# An antibody interface on a Mesorhizobium DUF6894 protein

The surface this antibody covered ran from a few β-strands, across a loop, and onto a helical face where acidic side chains sat among greasy ones. It belonged to a DUF6894 domain-containing protein from Mesorhizobium sp., and the binder was an Fv made of VH and VL. Every structure and binding outcome here came from computation, and none was measured.

Target sequence: MRFFFDLVQDGVLSADDTGLDFGTAEAAKAEAARTVLEVAADLFHNPFRSLAIQLRDPSGRMIHIAELRFYARDMP

Starting antibody: VH: QVQLVQSGSEVKKPGASVTVSCKASGYNVPNSLVHWVRQAPGQGLEWIGWILRYWGITNYGQKFEDRVSMTRETSISTAYMELRSLRSDDTAVYYCLTTYRRYGELFEYWGQGTLVTVSS VL: DIQMTQSPSTLSASVGDRVTITCRASQTVSIYLAWYQQKPGKAPNILIYKASNLQNGVPARFSGGGSGTEFTLTISGLQPDDFATYYCQQYYGNTSTFGQGTKVEIK

Co-folded model of the target and the binder:
């Protein structure tokens, strides 16, 4: 079954028009969680407040979101 | 096993463009970066830019911003680098390399290099 | 772009020597510094990432140090296989630059 991993960085969508095949939706959701963490590590030099993978099934329906939110501030 | 195979060598005239391809096999994670690096004969390494292969998000070195385009075709696991307005000092071996992380370890694999020669 | 300056440009040494190569950045790159080894006709190989993390499969005689603007690569007990050119690379922020390289030659 083919799933699509759309990337959303601070509200800006980069669509996945190709997808990846998985045996189960659970496997695809686990990959979405891993992917969002690994992309965050690659983008940490370019600050973001939120980063998400929106997982779509073959019908185009969004079935899962793996999202990170980052907050940091100096303390007086 | 991860392998990166690049397109063959090219000879170009000044003012032309070149596109080098880089096909990955053996591992395909959405978050892999593809970097492009070149080395002129007898010279050091020069970083050109990177692309997040899966989504096409790019960052280029300042020297190349106006002349380089990095794209990809995810269905064939291939990244492309186009360099425009070639000059003789663009003669170099062009490398692609991919990096990704897994459980805290860094994995990095290099393509074999593509010689681009720019001469009149 | 952040400028990376290596010293020395060429280094002559004997097997068994301890050698140190220095890399200086024009502004802070925190710990986001890698070291590469390259032999003629071959693609470079990463040795060190995050200034001091040894890449898997790299011999323990290689070590990295430093942070901010000054970094070192040290080879303790130089071996015949270590005669090569070494490059530092900063990857702070979204762009990257290499140092000009250091050639380690047999004395």
């Amino acid at each position: 079954m083919r799933f699509f991993f759309d990337l959303v960085q601070d509200g800006v969508l980069s669509a996945d028009d190709t997808g990846l095949d998985f045996g189960t939706a659970e496997a695809a959701k686990a990959e979405a969680a891993r992917t969002v963490l690994e992309v965050a590590a690659d983008l940490f030099h370019n600050p973001f407040r939120s980063l998400a993978i929106q997982l779509r099934d073959p019908s185009g329906r969004m079935i899962h979101i793996a999202e990170l939110r980052f907050y940091a501030r100096d303390m007086p | 096993q991860v392998q990166l195979v690049q397109s063959g060598s090219e000879v170009k005239k000044p003012g032309a463009s070149v596109t080098v391809s880089c096909k990955a096999s053996g591992y395909n994670v959405p978050n892999s970066l593809v970097h492009w690096v070149r080395q002129a004969p007898g010279q050091g390494l020069e970083w050109i830019g990177w692309i997040l292969r899966y989504w096409g998000i790019t960052n280029y070195g300042q020297k190349f911003e106006d002349r380089v385009s990095m794209t990809r075709e995810t269905s064939i696991s291939t990244a492309y680098m186009e360099l425009r307005s070639l000059r003789s000092d663009d003669t170099a071996v062009y490398y692609c390399l991919t990096t990704y992380r897994r459980y805290g370890e860094l994995f990095e694999y290099w393509g074999q290099g593509t010689l681009v020669t720019v001469s009149s | 772009d952040i400028q990376m300056t290596q010293s020395p440009s060429t280094l002559s040494a004997s097997v068994g020597d301890r050698v140190t190569i220095t890399c200086r950045a024009s502004q802070t790159v925190s710990i986001y510094l890698a070291w590469y080894q390259q032999k003629p006709g071959k693609a470079p190989n990463i040795l060190i990432y995050k200034a001091s993390n040894l890449q898997n499969g790299v011999p323990a005689r290689f070590s990295g140090g430093g942070s901010g603007t000054e970094f070192t690569l040290t080879i303790s007990g130089l071996q015949p296989d270590d005669f090569a050119t070494y490059y530092c690379q900063q990857y702070y922020g979204n762009t990257s630059t290499f140092g000009q390289g250091t050639k380690v030659e047999i004395k």

Numbering runs sequentially along each chain and follows no antibody scheme. Each variant was made from, and compared with, the best design at that point, called the parent sequence.

## The VL loops and the edge of CDR-H1

The first variant put arginine in place of VL Tyr32, a CDR-L1 residue that rested against the target's Phe44 and His45. The predicted verdict was neutral. Arginine found no lasting contact, and a backbone hydrogen bond from VL Gly93 to target His45 disappeared, which suggested that these contacts contributed little. Tyrosine stayed.

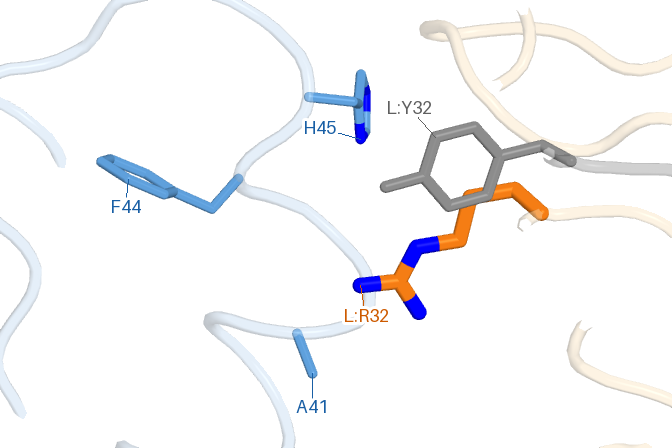
Arginine in place of VL Tyr32 near target Ala41, Phe44 and His45, with the old side chain gray, the new one orange and target residues blue. Here and below, any dashes link polar atoms that lie close in one sampled model; the text follows the consensus of the predictions, so the two can differ.

Next came tyrosine in place of VL Ser96, which sat in CDR-L3 without steadily touching the target. The model indicated improved binding, and this became the parent sequence. The new ring only grazed target Asp42. Elsewhere, VH Tyr54 gained a hydrogen bond to target Asp16 and VH Arg102 met target Arg34, while the VL Gly93 hydrogen bond was lost. The benefit may have been indirect, with the larger side chain adjusting how the antibody sat.

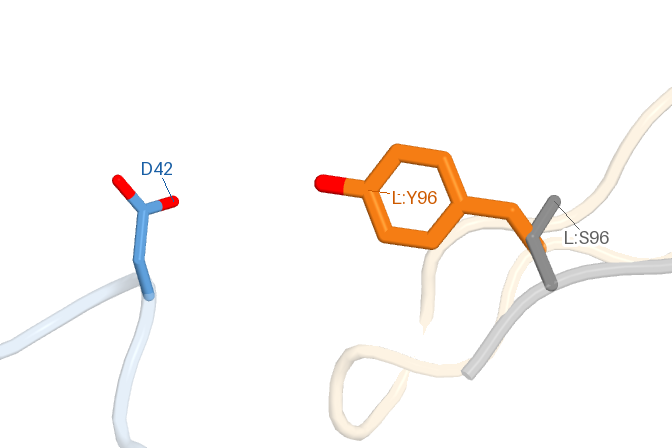
Tyrosine in place of VL Ser96, overlaid beside target Asp42.

Valine was tried in place of VH Asn28, a CDR-H1 residue that brushed target Leu20. In this binder, the change left predicted binding about the same and was not kept. Valine brushed Leu20 just as lightly. VH Tyr27 gained contact with that leucine, but VH Pro30 left target Thr35 and VH Tyr54 lost its bond to Asp16, perhaps an even trade.

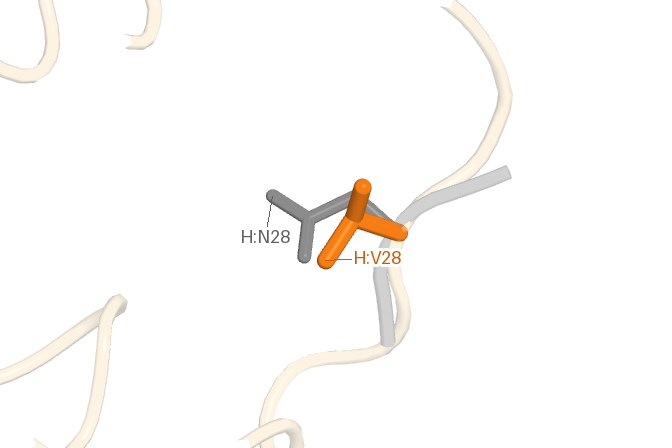
Valine in place of VH Asn28, with no target residue close enough to be drawn.

## CDR-H2 and the CDR-L3 rim

Lysine went in place of VH Tyr54 in CDR-H2. The tyrosine had lain against the target's Asp16 and Thr18, hydrogen bonding to Asp16 and the Gly19 backbone. Given this change, the model expected greatly diminished binding, so tyrosine remained. No reliable placement of the antibody emerged. A positive charge near aspartate sounds attractive, but a flexible lysine probably could not replace a flat ring with a well-placed hydroxyl.

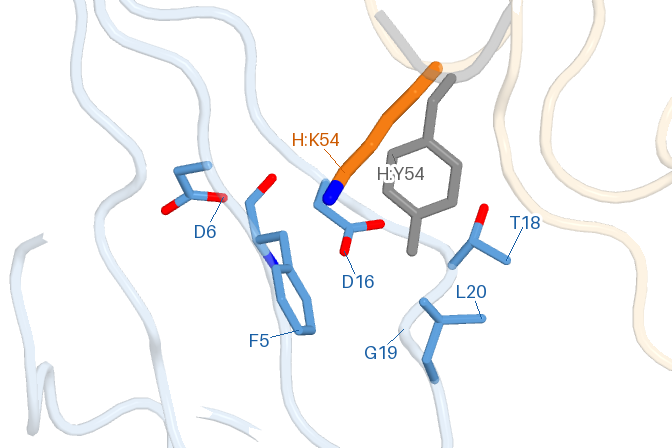
Lysine in place of VH Tyr54, overlaid near target Asp16, Thr18, Gly19 and Leu20.

One variant combined serine in place of VH Asn59, which had no steady target contact, with histidine in place of VL Asn94, which skimmed target Leu43 and Phe44. It was predicted to bind about as well as the parent sequence and was set aside. Serine also stayed clear of the target, while histidine leaned on target His45 to no evident benefit.

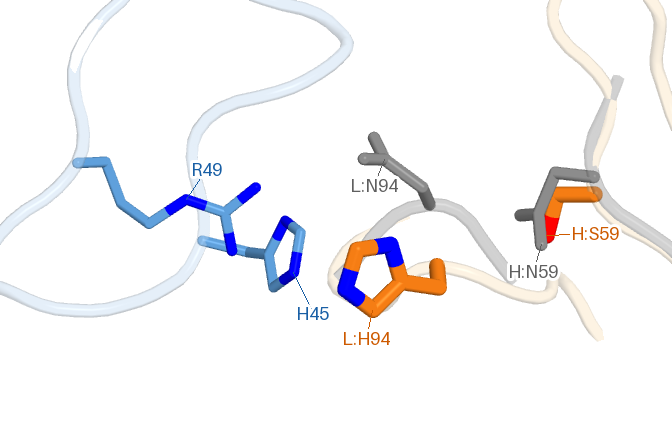
Histidine in place of VL Asn94 and serine in place of VH Asn59, with target His45 and Arg49.

Glutamine in place of VL Asn94 changed that same light contact with Leu43 and Phe44 on its own. The computed verdict was neutral, and asparagine stayed. Glutamine also reached target His45, suggesting that touching this loop residue was worth little.

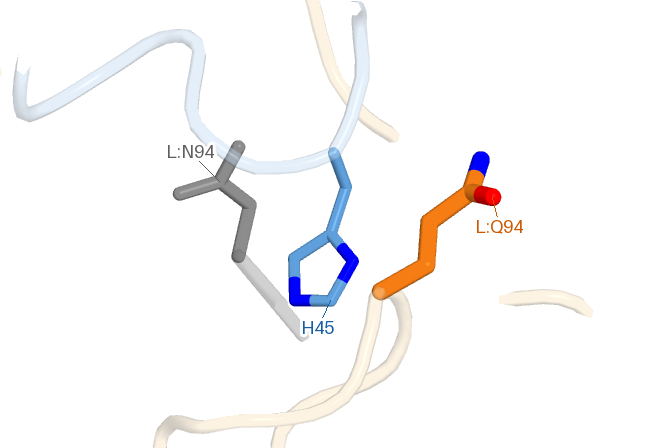
Glutamine in place of VL Asn94, overlaid beside target His45.

Next door, phenylalanine went in place of VL Gly93, which only just reached target His45. The model reported essentially unaltered binding, and the change was dropped. The ring settled against target Phe44 and His45. Meanwhile VH Pro30 traded target Thr35 for Phe5, and VH Tyr54 lost its bond to Asp16. Any benefit from the added packing may have been offset across the interface.

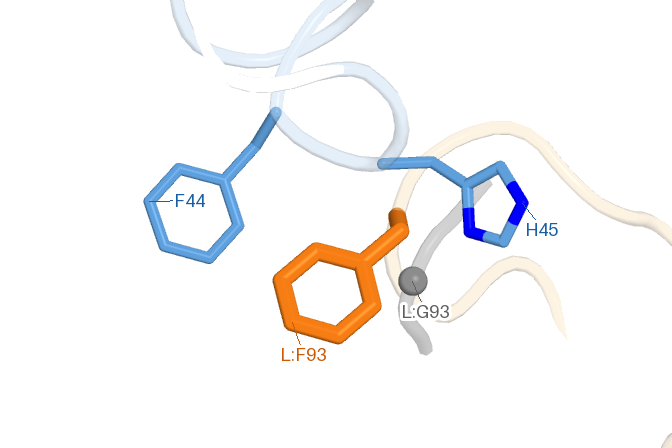
Phenylalanine in place of VL Gly93, with target Phe44 and His45.

## CDR-H3 and CDR-H1 on the helical face

Tyrosine was put in place of VH Arg101, the CDR-H3 residue that lay against target Glu38 and formed a salt bridge with Asp42. This sharply reduced predicted binding, and arginine was retained. The model could not settle on a bound arrangement. Tyrosine offers bulk and a hydroxyl but no positive charge, which this acidic patch probably needed.

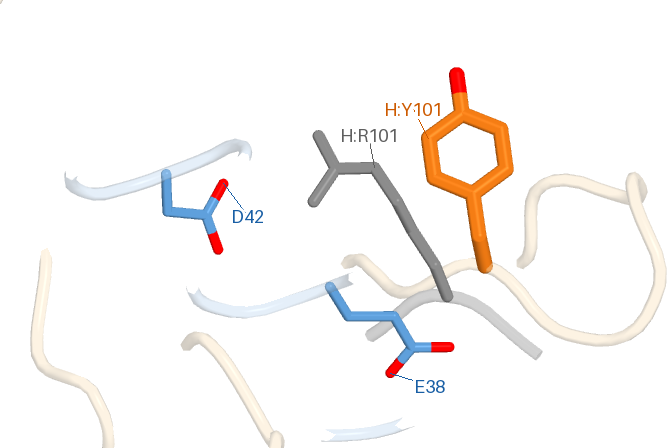
Tyrosine in place of VH Arg101, with target Glu38 and Asp42.

In CDR-H1, methionine went in place of VH Pro30, which touched target Leu20 and Thr35. Here the model expected much improved binding, and the variant became the parent sequence. Methionine kept both contacts and added target Phe5 and Glu31. Its long, pliable, nonpolar side chain likely filled space between strand and helix that the compact proline ring could not.

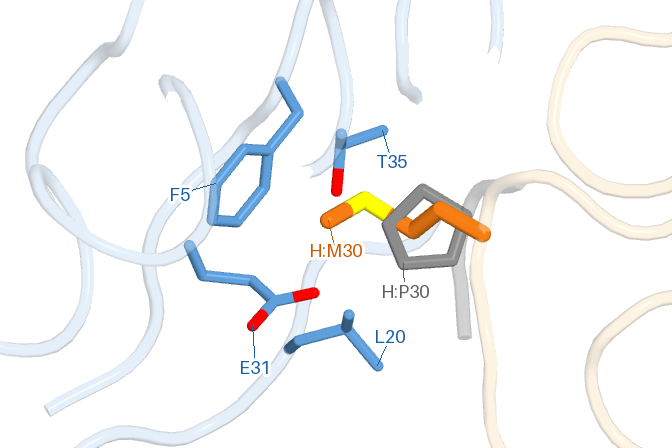
Methionine in place of VH Pro30, with target Phe5, Leu20, Glu31 and Thr35.

The next variant carried alanine in place of VH Arg101, the partner of target Asp42, and histidine in place of VL Gly93, which grazed target His45. It was predicted to bind far worse and was discarded. No dependable pose was found. The two effects could not be separated, but the lost salt bridge was the likelier cause, since VL position 93 had already tolerated a large ring.

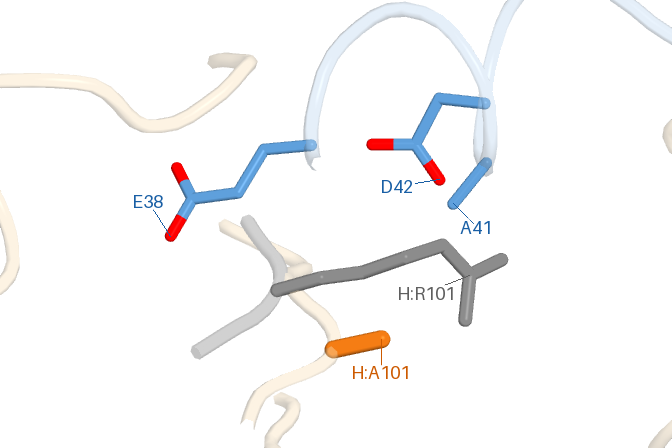
Alanine in place of VH Arg101, with target Glu38, Ala41 and Asp42.

## Across the VL loops, CDR-H2 and CDR-H3

Serine in place of VL Gly93 was paired with tyrosine in place of VL Asn94, both old residues having lightly touched target His45. The predicted verdict was a loss, so neither was kept. Serine brushed target Asn46, tyrosine lay against Leu43, and VH Arg102 lost its contact with target Glu38. The altered loop may have disturbed the fit of CDR-H3, though neither change could be blamed alone.

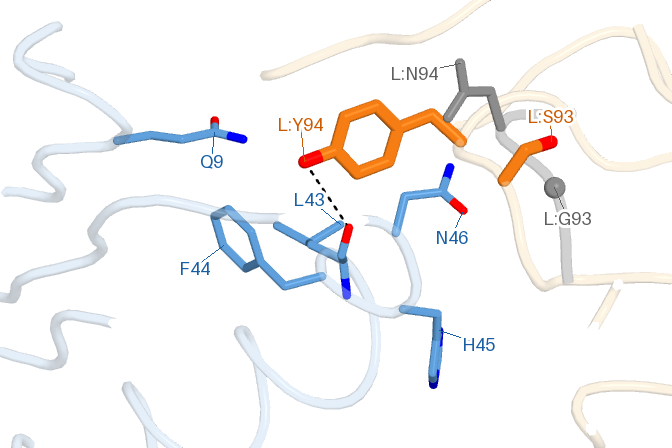
Serine in place of VL Gly93 and tyrosine in place of VL Asn94, near target Leu43, Phe44, His45 and Asn46.

Threonine was tried in place of VL Ile31, a CDR-L1 residue with no consistent target contact. Modelled binding was about the same, and isoleucine stayed. Threonine made no contact either, as suited a position outside the interface.

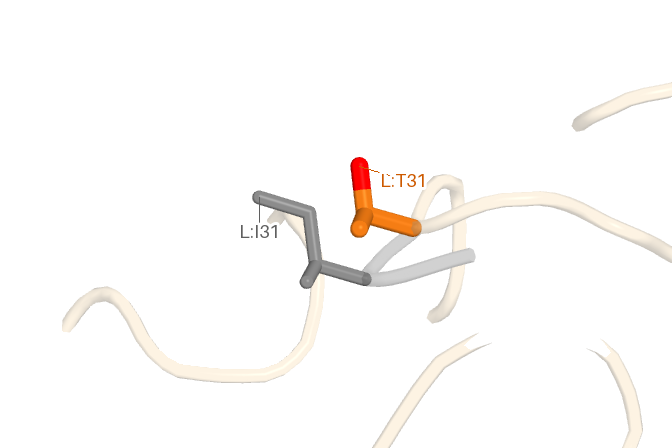
Threonine in place of VL Ile31, with no target residue near enough to be drawn.

Threonine was also tried in place of VH Ile57 in CDR-H2, where isoleucine skimmed target Leu7 and Ser14. In this binder, the change severely reduced predicted binding and was rejected. The complex could no longer be modelled with confidence. Such slight contacts did not explain so large an effect. Possibly isoleucine supported the loop carrying VH Tyr54 and Trp55, a job the smaller, more polar threonine could not do.

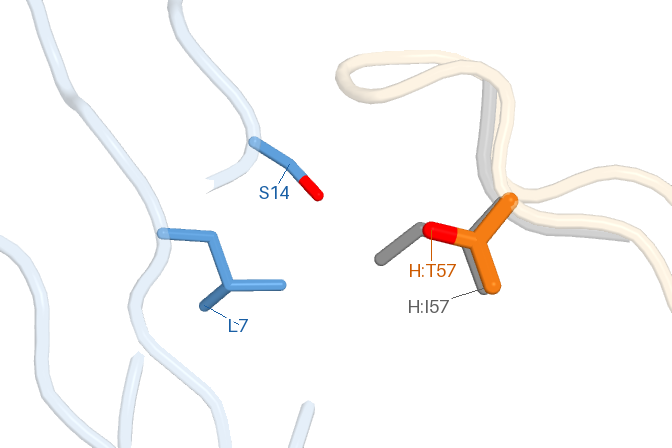
Threonine in place of VH Ile57, overlaid near target Leu7 and Ser14.

Tryptophan in place of VH Tyr54 came together with aspartate in place of VL Tyr32. The VH tyrosine touched target Asp16 and Leu20 and hydrogen bonded to Asp16 and the Gly19 backbone, while the VL tyrosine by now had no steady contact. The model expected much weaker binding, and both tyrosines stayed. It produced no trustworthy pose. Tryptophan is bulkier and lacks the hydroxyl, so it may have fitted poorly, although the added negative charge could also have hurt.

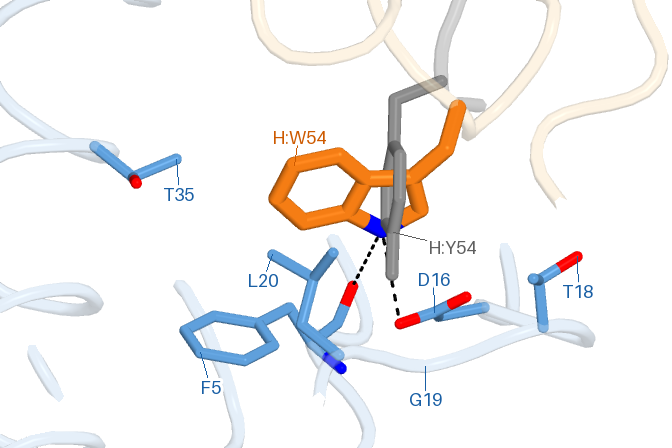
Tryptophan in place of VH Tyr54, near target Asp16, Thr18, Gly19 and Leu20.

Tyrosine in place of VH Arg101 returned, this time with phenylalanine in place of VL Asn94. The arginine had paired with target Asp42, and the asparagine had brushed His45. This variant was predicted to bind far worse and was not carried forward. Again no convincing complex formed. The arginine change had done as much alone, so the missing charge was probably explanation enough.

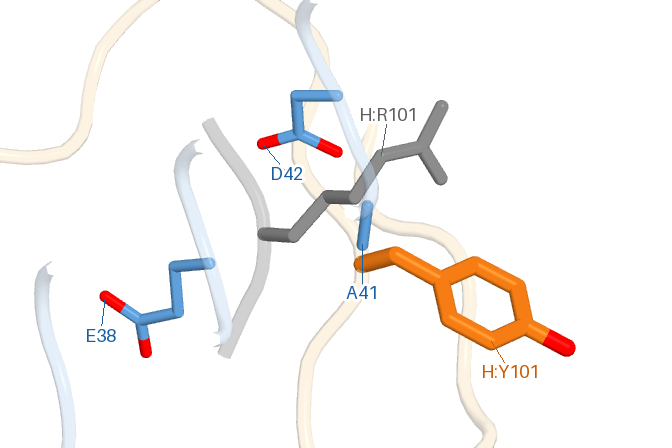
Tyrosine in place of VH Arg101, with target Glu38, Ala41 and Asp42.

## CDR-H1 and the contacts on either side

Proline in place of VH Val29 was combined with serine in place of VH Asn31. Valine had no steady target contact, while asparagine lay against target Glu38 and hydrogen bonded to it. The computed verdict was a gain, making this the parent sequence. Serine kept both interactions and proline stayed off the target, so the contacts did not explain the improvement. Proline may have stiffened the loop, or serine may have fitted more neatly, but neither was tested alone.

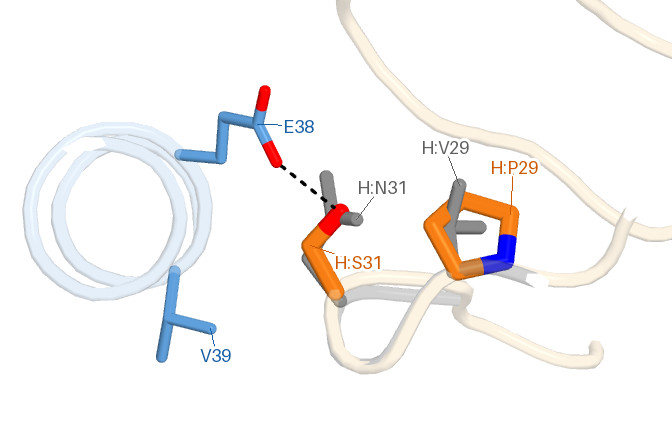
Proline in place of VH Val29 and serine in place of VH Asn31, with target Glu38 and Val39.

Arginine was put in place of VH Tyr54, which still touched target Asp16 and Leu20 and hydrogen bonded to Asp16 and the Gly19 backbone. The model indicated impaired binding, so tyrosine stayed. Arginine formed a salt bridge with Asp16 and kept the Gly19 bond, and VL Tyr32 regained contact with target His45, but the packing on Leu20 was gone. As with lysine, a positive charge apparently could not make up for the tyrosine's particular fit.

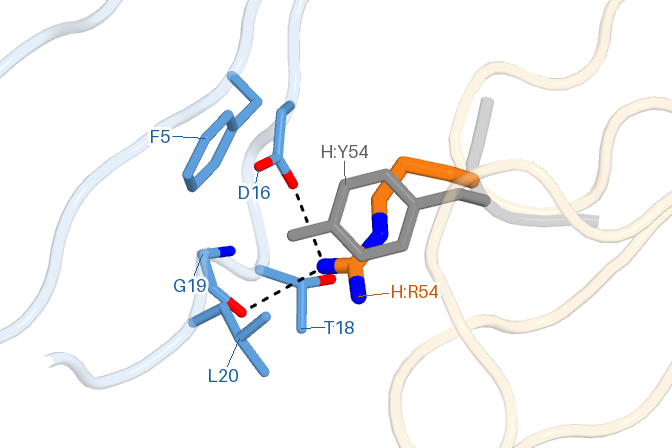
Arginine in place of VH Tyr54, near target Asp16, Thr18, Gly19 and Leu20.

Lysine went in place of VL Asn94, which lightly touched target His45 and Asn46. Predicted binding was essentially unchanged, and the change was not kept. Lysine made no lasting contact, further evidence that this position contributed little.

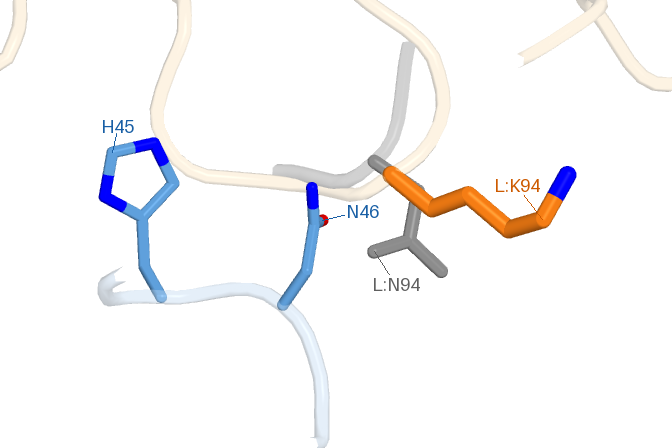
Lysine in place of VL Asn94, with target His45 and Asn46.

## The complete interface

The best design carried tyrosine in place of VL Ser96, along with proline in place of VH Val29, methionine in place of VH Pro30 and serine in place of VH Asn31. It was predicted to bind far better than the starting antibody, with a confidently modelled interface.

Final antibody: VH: QVQLVQSGSEVKKPGASVTVSCKASGYNPMSSLVHWVRQAPGQGLEWIGWILRYWGITNYGQKFEDRVSMTRETSISTAYMELRSLRSDDTAVYYCLTTYRRYGELFEYWGQGTLVTVSS VL: DIQMTQSPSTLSASVGDRVTITCRASQTVSIYLAWYQQKPGKAPNILIYKASNLQNGVPARFSGGGSGTEFTLTISGLQPDDFATYYCQQYYGNTYTFGQGTKVEIK

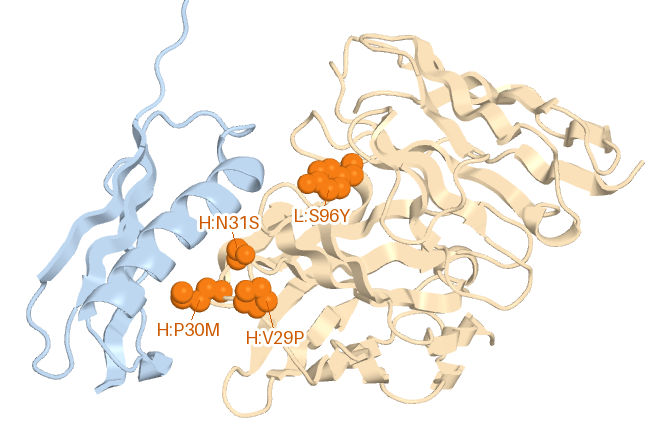
The whole final complex, with the target pale blue, the antibody pale orange and side chains that differ from the start as orange spheres.

## What this target wants

The predictions favored an interface carried by VH. They called for a long nonpolar side chain at VH 30 to reach target Phe5, Leu20, Glu31 and Thr35, tyrosine at VH 54 to bond with Asp16 and Gly19 while covering Leu20, and arginine at VH 101 to pair with Asp42. They also favored isoleucine at VH 57, tyrosine at VL 96, and proline at VH 29 together with serine at VH 31, which hydrogen bonded to target Glu38.

Other VH residues supplied packing but were never varied. Trp55 lay against target Leu7, Ser14, Thr35 and Ile53 and bonded to the Phe5 backbone, while Leu33, Trp50 and Leu52 covered target Asp42, Leu43 and Val39, respectively. VH Arg102, also untested, sat close to the like charge of target Arg34.

The models argued against removing the charge at VH 101, trading the VH 54 ring for a basic side chain, or putting threonine at VH 57. Extra VL contacts around target Leu43 to His45 brought no predicted gain, and the combination of VL Ser93 and Tyr94 was disfavored.